User: The SnoaL polyketide cyclase from bacteria presents a sheet where greasy and aromatic side chains lie among charged and polar ones. How does a helical minibinder cover such a surface while giving its polar groups suitable partners?

Target sequence: MQTDTTSNEVVKEFFIAGYLDHDYDRVMELVAEDYVDHSPAGARSNADAVNILRIVKDMFVDLQLVFEDVFSAGELVTTRIQYKGYQAGECCGVAPTGRWVAFDALENFRVVDGKIVESWGYWPEAQITAMLTEQRMFSGI

Starting binder: SEEEGLTPAERKRRRRVRAIDALIDLAREILANAEKEGPELVEKFRKFLLYMILKAGGSPYTDEELEAMNAAQLIDALHEVMIRQEQ

In silico complex, binder last:
């Protein structure tokens, strides 16, 4: 039985609880009340984080996550995570398409005393939009 | 005001650029922490940065140029690649 929770495990549990299990009570426990999100979403509390996760739940069905790289340097956790799913709701300004997408995101965290207190994230929206709209390189010949 | 004259698309781009800048500032903090811990962690972080740049595509550098860069140089290259995607 593992009783030692590392910063990497806190971050992994946040992703599983929030994106896959939709266990928002657990997200509220894992994320600090005064959490600061430096992503464009700009959450300023754990309740804000839950609201963002509810929006993401509506964006995709059959969402899967692959933790491609997760490591720590002090209290900072660096991740590269692949998101995979079918677009069921508005994403990146694109109306629902039902299309399969897979993309890598940078998601970084500061973890203090077993809680996420800050995060930094970047979704490659241009790449996602291209996948959702099937943009082509052909000229208009 | 500063944001009153911007379109919604321009406001979104500004938010994304600010998020990129914050992420790059964090990357420099990560490198500083990794340097305190030792060269193995620095090399792990360098490889992480390299993979992110190569995966993103659209770099103005060749693969050989990127592979030769140290972690600090790769942070700058990642910043450039991410900002280019927002134009």
């Amino acid at each position: 039985m593992q009783t030692d929770t590392t910063s990497n495990e806190v971050v992994k549990e946040f992703f599983i609880a929030g994106y896959l299990d939709h266990d928002y009570d657990r997200v509220m426990e894992l994320v600090a009340e005064d959490y600061v999100d430096h992503s464009p979403a700009g959450a300023r509390s754990n309740a804000d984080a839950v609201n963002i996760l509810r929006i993401v739940k509506d964006m995709f069905v059959d969402l899967q996550l692959v933790f491609e790289d997760v490591f720590s340097a002090g209290e900072l956790v660096t991740t590269r995570i692949q998101y995979k799913g079918y677009q069921a709701g508005e994403c990146c300004g694109v109306a629902p398409t039902g299309r399969w997408v897979a993309f890598d995101a940078l998601e970084n965290f500061r973890v203090v005393d077993g809680k996420i207190v800050e995060s930094w994230g970047y979704w490659p929206e241009a790449q996602i939009t291209a996948m959702l709209t099937e943009q082509r390189m052909f000229s208009g010949i | 005001s500063e944001e009153e004259g911007l379109t919604p698309a321009e406001r979104k781009r500004r938010r994304r650029v600010r998020a990129i800048d914050a992420l790059i500032d964090l990357a420099r903090e990560i490198l500083a922490n990794a340097e305190k811990e030792g060269p193995e962690l620095v090399e792990k972080f360098r490889k992480f940065l390299l993979y992110m740049i190569l995966k993103a595509g659209g770099s103005p550098y060749t693969d050989e140029e990127l592979e030769a860069m140290n972690a600090a140089q790769l942070i700058d290259a990642l910043h450039e690649v991410m900002i280019r995607q927002e134009q």

Reply: Comparing substitutions shows which side chains suit each patch. The structures and the effects on binding are all computational predictions for the interface, not measurements. Each candidate is made from and compared with the parent sequence, meaning the best binder so far.

User: Binder A34, in helix 1, only grazes target A73. Suppose someone swaps in A34W. Would that be an upgrade for binding?

Reply: No, a predicted downgrade, so alanine stays. Tryptophan reaches target F71, S72 and A73, but binder N33 loses its hydrogen bond to the target backbone, and binder I30 leaves target L76. The bulky ring probably unsettles its neighbours.

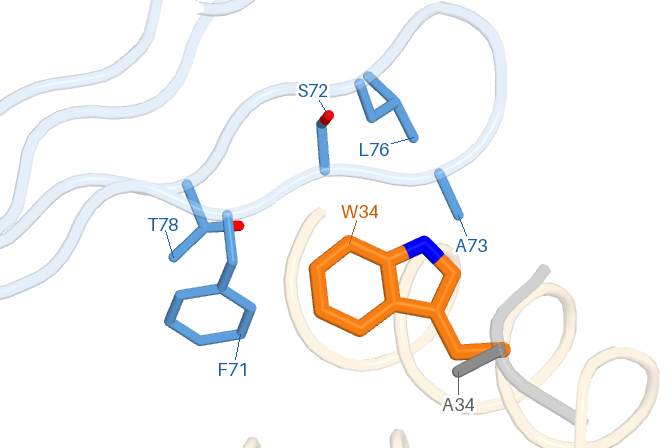
A34W beside target F71, S72 and A73, with the old side chain gray, the new one orange and target residues blue. Dashes in these pictures mark polar contacts in a single prediction; a bond that most other predictions lack is treated as absent in the text.

User: Binder L23, in helix 1, rests against target L106. I'm thinking about L23H. Worth it?

Reply: Not for binding; no change is expected, and leucine stays. Histidine fits against target L106 and W120 through Y122, hydrogen bonding to N108 and the backbone of G121 and Y122. Those bonds may only repay the cost of taking a polar ring out of water.

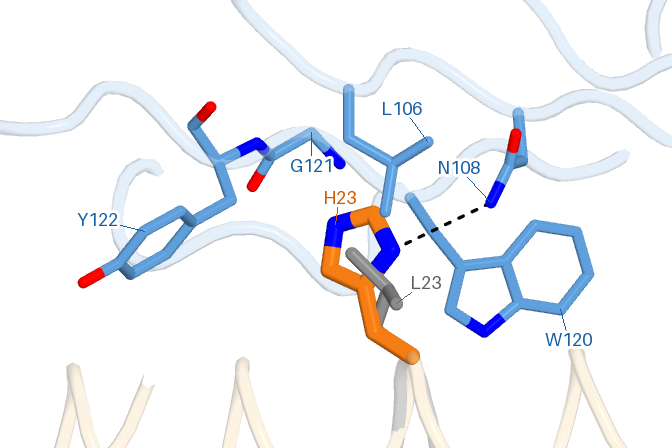
L23H among target L106, N108, W120, G121 and Y122.

User: In helix 2, binder M52 lies against target R80 and L106. I'm curious whether M52D leaves the target bound more firmly.

Reply: Yes, more firmly in the prediction, and M52D enters the parent sequence. Aspartate keeps the contact with target L106 and forms a salt bridge with R80, while binder K55 gains one with target E68. A carboxylate probably complements the arginine better than neutral methionine does.

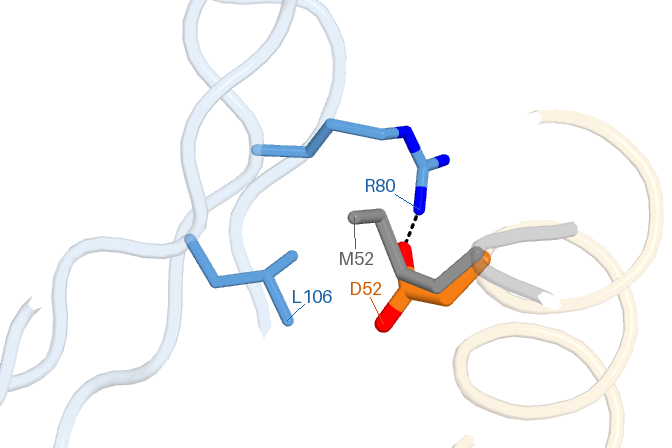
M52D with target R80 and L106.

User: Binder L23 now just brushes target L106, N108, W120 and Y122. Would swapping in L23V be an upgrade?

Reply: No, more of a wash in the model, so the parent sequence stands. Valine settles against target W120. Leucine is only loosely engaged here, which may be why a shorter side chain costs little.

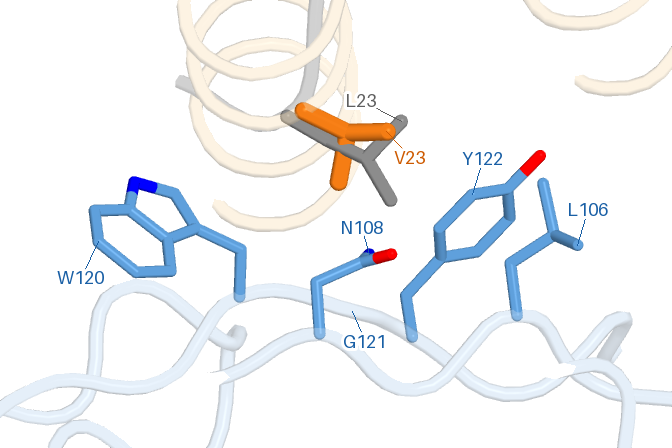
L23V near target L106, N108, W120 and Y122.

User: Binder Y51, in helix 2, leans on target R80. Is Y51L worth it?

Reply: Not for binding, which is predicted to stay level, so tyrosine remains. Leucine makes only glancing contact with target D69 and R80, suggesting that the ring's contact with the arginine contributes little.

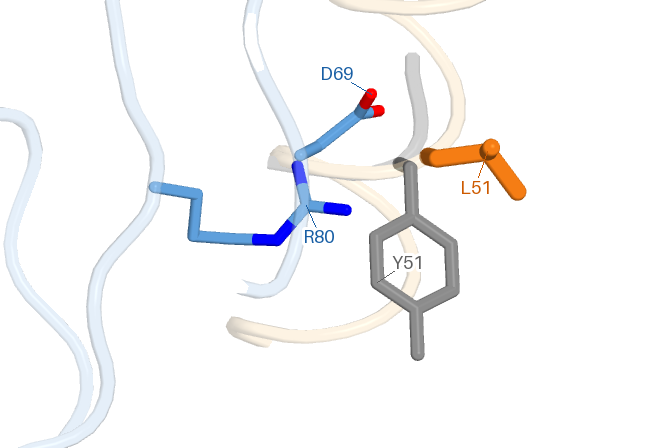
Y51L beside target D69 and R80.

User: In helix 4, binder L78 scarcely reaches target L106. Does L78A hold the target more firmly than the parent sequence does?

Reply: No, about as firmly by prediction, and leucine is kept. Alanine has no consistent target contact, while binder F48 picks up target L106. Position 78 seems peripheral to the interface.

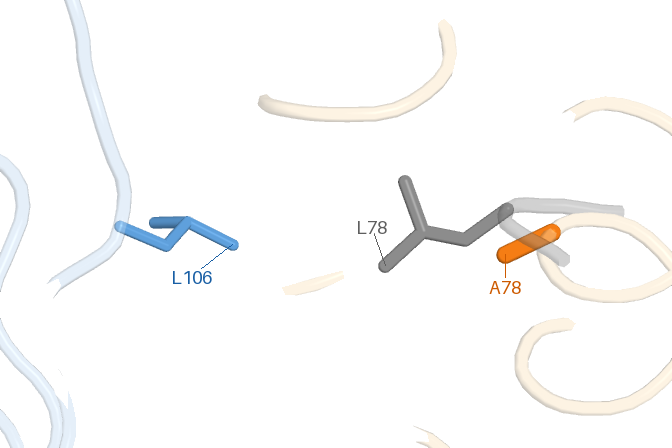
L78A with target L106.

User: Binder L23 skims target L106, N108, W120 and Y122, while binder E29, also in helix 1, touches target L76 and forms a salt bridge with R110. Suppose a candidate carries L23E+E29Q. An upgrade?

Reply: No, a computed downgrade, and neither is kept. Binder E23 hydrogen bonds to target N108. Binder Q29 still touches target L76 but trades the salt bridge to R110 for a hydrogen bond. Partly burying a charge at position 23 could be costly, as could losing the ion pair; this candidate cannot separate the two.

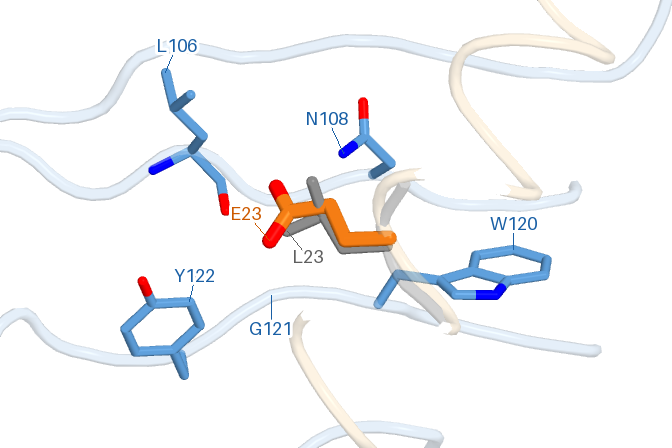
L23E among target L106, N108, W120 and Y122.

User: Binder A22, in helix 1, sits against H38 in a target loop. I'm thinking about A22L. Worth it?

Reply: Not for binding; no change is expected, so alanine stays. Leucine also meets target H38, and binder L78 and M82 gain contact with target L106. There appears to be room for a larger side chain, but little reward.

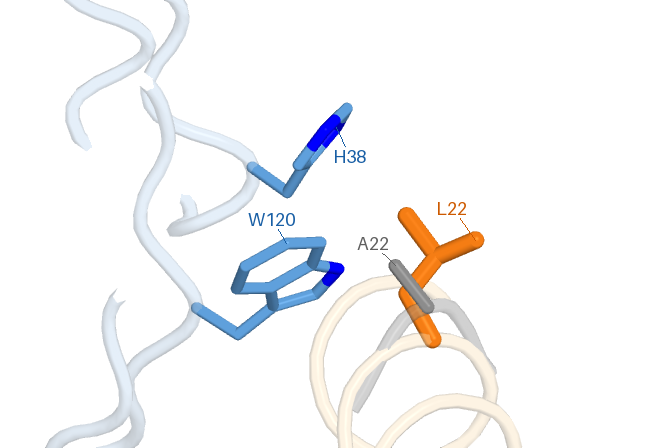
A22L beside target H38 and W120.

User: A turn earlier, binder A19 nestles against target loop residues S39 and P40. I'd like to know whether A19R leaves the target bound more firmly.

Reply: No, far less firmly according to the prediction, so alanine is retained. Arginine touches target P40 but loses S39, and binder R16 loses its packing against target P40 and E125, along with its salt bridge to E125. Alanine probably permits a close approach that a long, charged side chain disrupts.

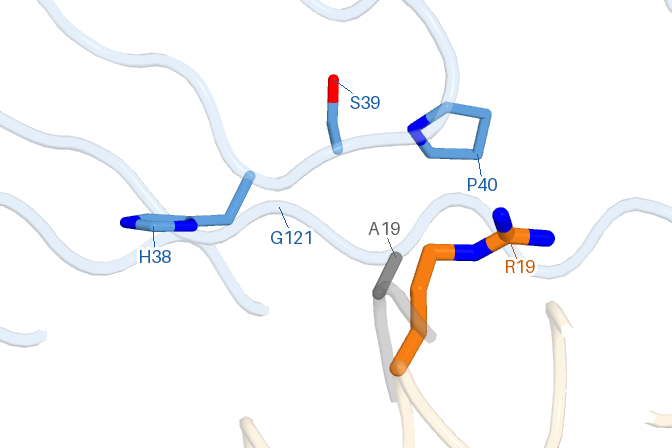
A19R with target H38, S39, P40 and G121.

User: Binder R16 has those contacts with target P40 and E125, and binder A22 touches target H38. Would R16H+A22V be an upgrade?

Reply: No, a predicted wash, and the parent sequence is unchanged. Binder H16 lies against target P40, Y122 and E125 without the salt bridge, while binder V22 meets target W120. New packing may offset the lost charge pair, though neither substitution is assessed alone.

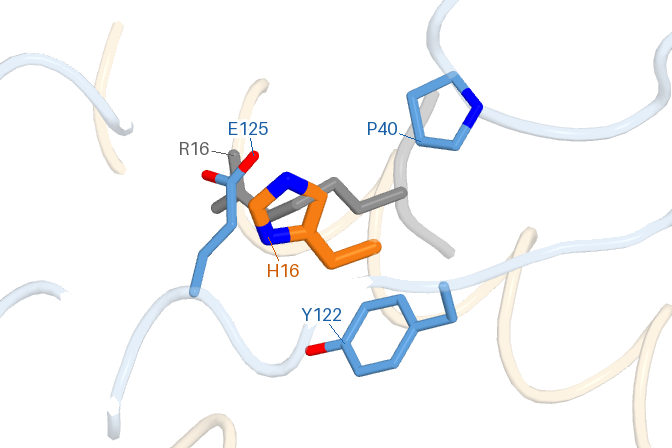
R16H near target P40, Y122 and E125.

User: Binder L26, in helix 1, contacts target L76, N108 and W120. What about L26N? Worth it?

Reply: Probably, yes. A gain in binding is predicted, and L26N joins M52D in the parent sequence. Asparagine hydrogen bonds to target N108 and stays against W120, which binder L23 now packs against too. The likely reason is that the target's amide receives a polar partner, which leucine cannot supply, without a charge being buried.

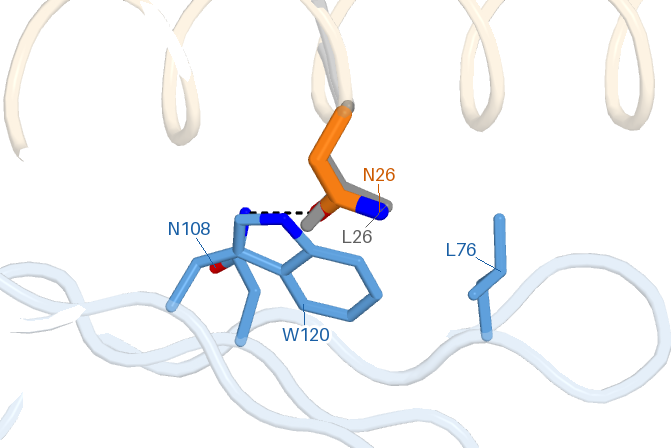
L26N among target L76, N108 and W120.

User: Binder R18, in helix 1, makes no lasting target contact, while binder E29 touches target L76 and pairs with R110. Does R18E+E29V give a firmer hold?

Reply: No, the modelled hold is about as firm, and neither is carried forward. Binder E18 stays clear of the target, and V29 keeps the contact with target L76 but loses the salt bridge. That bridge seems dispensable here, which tentatively points to the glutamate at 23 as the problem in L23E+E29Q.

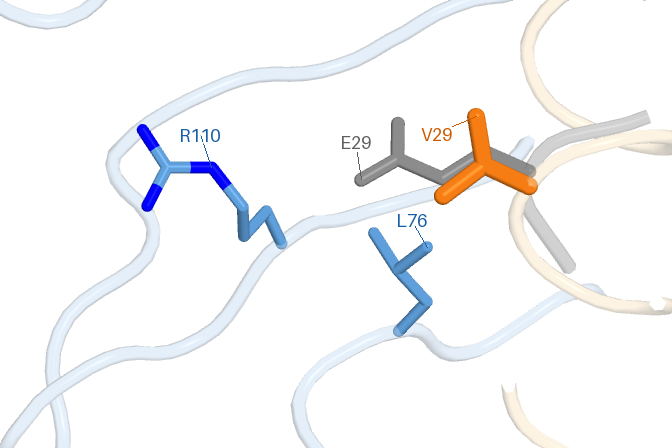
E29V beside target L76 and R110.

User: In helix 2, binder F48 spreads over target D69, F71, T78, T79, R80 and L106, and its backbone hydrogen bonds to R80. Binder A56 has no regular target partner. Suppose someone swaps in F48L+A56I. Is that an upgrade?

Reply: Yes, a predicted upgrade, and both enter the parent sequence. Binder L48 covers a smaller patch, target D69, F71 and T78. Binder I56 reaches target Y122, and its backbone hydrogen bonds to target Q127. The added contacts may explain the gain, but relief of crowding at 48 is also possible, so the credit belongs to the pair.

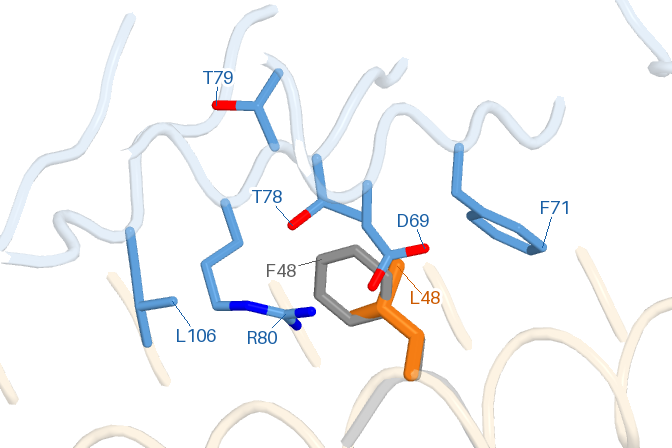
F48L over target D69, F71, T78, R80 and L106.

User: With binder L48 resting on target D69, F71 and T78, I'm curious whether L48A binds more firmly.

Reply: No, just about as firmly in the prediction, so leucine remains. Alanine only grazes target D69 and R80, while binder L23 gains contact with target L106. Bulk at 48 appears unnecessary in this background, despite the surface it covers.

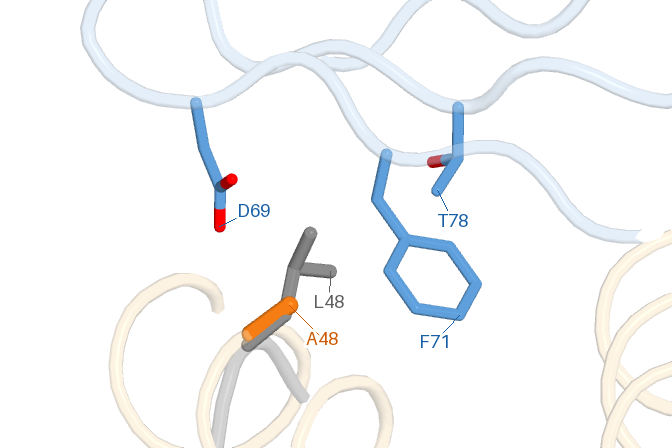
L48A with target D69, F71 and T78.

User: Binder E37, in helix 1, lightly touches target G74, and binder L41, in helix 2, lies against target F71 and A73. I'm thinking about E37R+L41V. Worth it?

Reply: Not for binding; no change is expected, and neither is adopted. Binder R37 meets target A73, while binder V41 retains only target F71. The pair seems to redistribute contacts around this target loop without adding much.

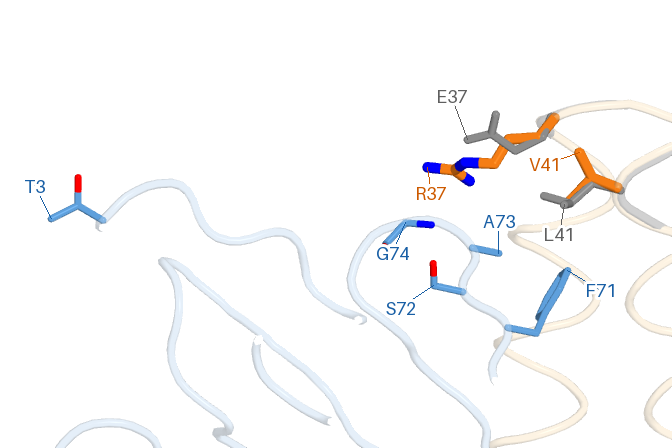
E37R+L41V near target F71, S72, A73 and G74.

User: Binder K55, in helix 2, forms salt bridges with target E68 and D104 and lies against R80 and D104. Does K55E leave the target bound more firmly?

Reply: No, about as firmly as computed, so lysine stays. Glutamate still touches target R80, but loses the salt bridges and sits near the like charge of target D104. The contacts do not explain why this is tolerated.

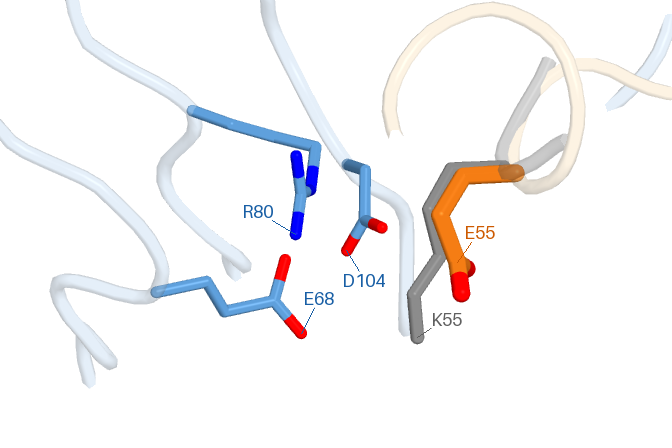
K55E among target E68, R80 and D104.

User: Which candidate ranks best overall?

Reply: The one carrying L26N+F48L+M52D+A56I. Its predicted binding is far better than that of the starting binder, and its interface is modelled with confidence.

Its sequence: SEEEGLTPAERKRRRRVRAIDALIDNAREILANAEKEGPELVEKFRKLLLYDILKIGGSPYTDEELEAMNAAQLIDALHEVMIRQEQ

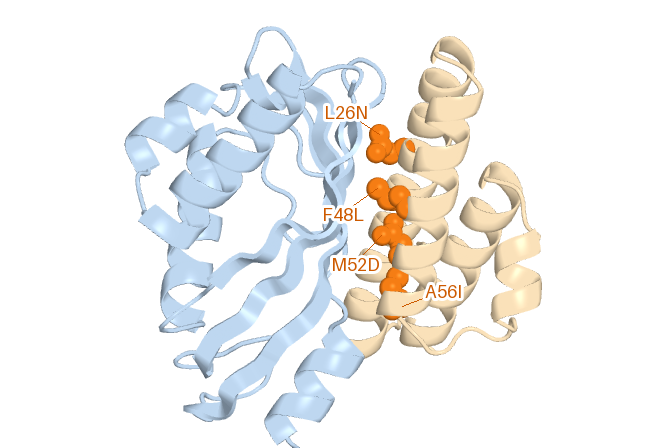
The whole complex, with the target pale blue, the binder pale orange and the side chains of L26N+F48L+M52D+A56I as orange spheres.

User: What does this target want from a binder?

Reply: The predictions favor matching the polar groups on the target's sheet. The clearest cases are a neutral amide at binder position 26, facing target N108, and a short acidic side chain at 52, facing target R80. Each outranks a hydrophobic residue. Leucine at 48 and isoleucine at 56 are favored together, the latter reaching target Y122, though alanine then serves about as well at 48.

Around these, binder I30, L41 and F45 cover target F71, binder I20 and M82 meet target Y122, and binder K12 and R16 pair with target E125. These contacts shape the modelled interface, but their separate contributions are not established. Binder positions 22, 51, 55 and 78 tolerate the substitutions examined, so even a salt bridge need not be essential.

The predictions also favor keeping alanine at binder positions 19 and 34, where helix 1 passes close to target loops. They argue against bulky side chains there, especially arginine at 19, and, less certainly, against a negative charge at 23.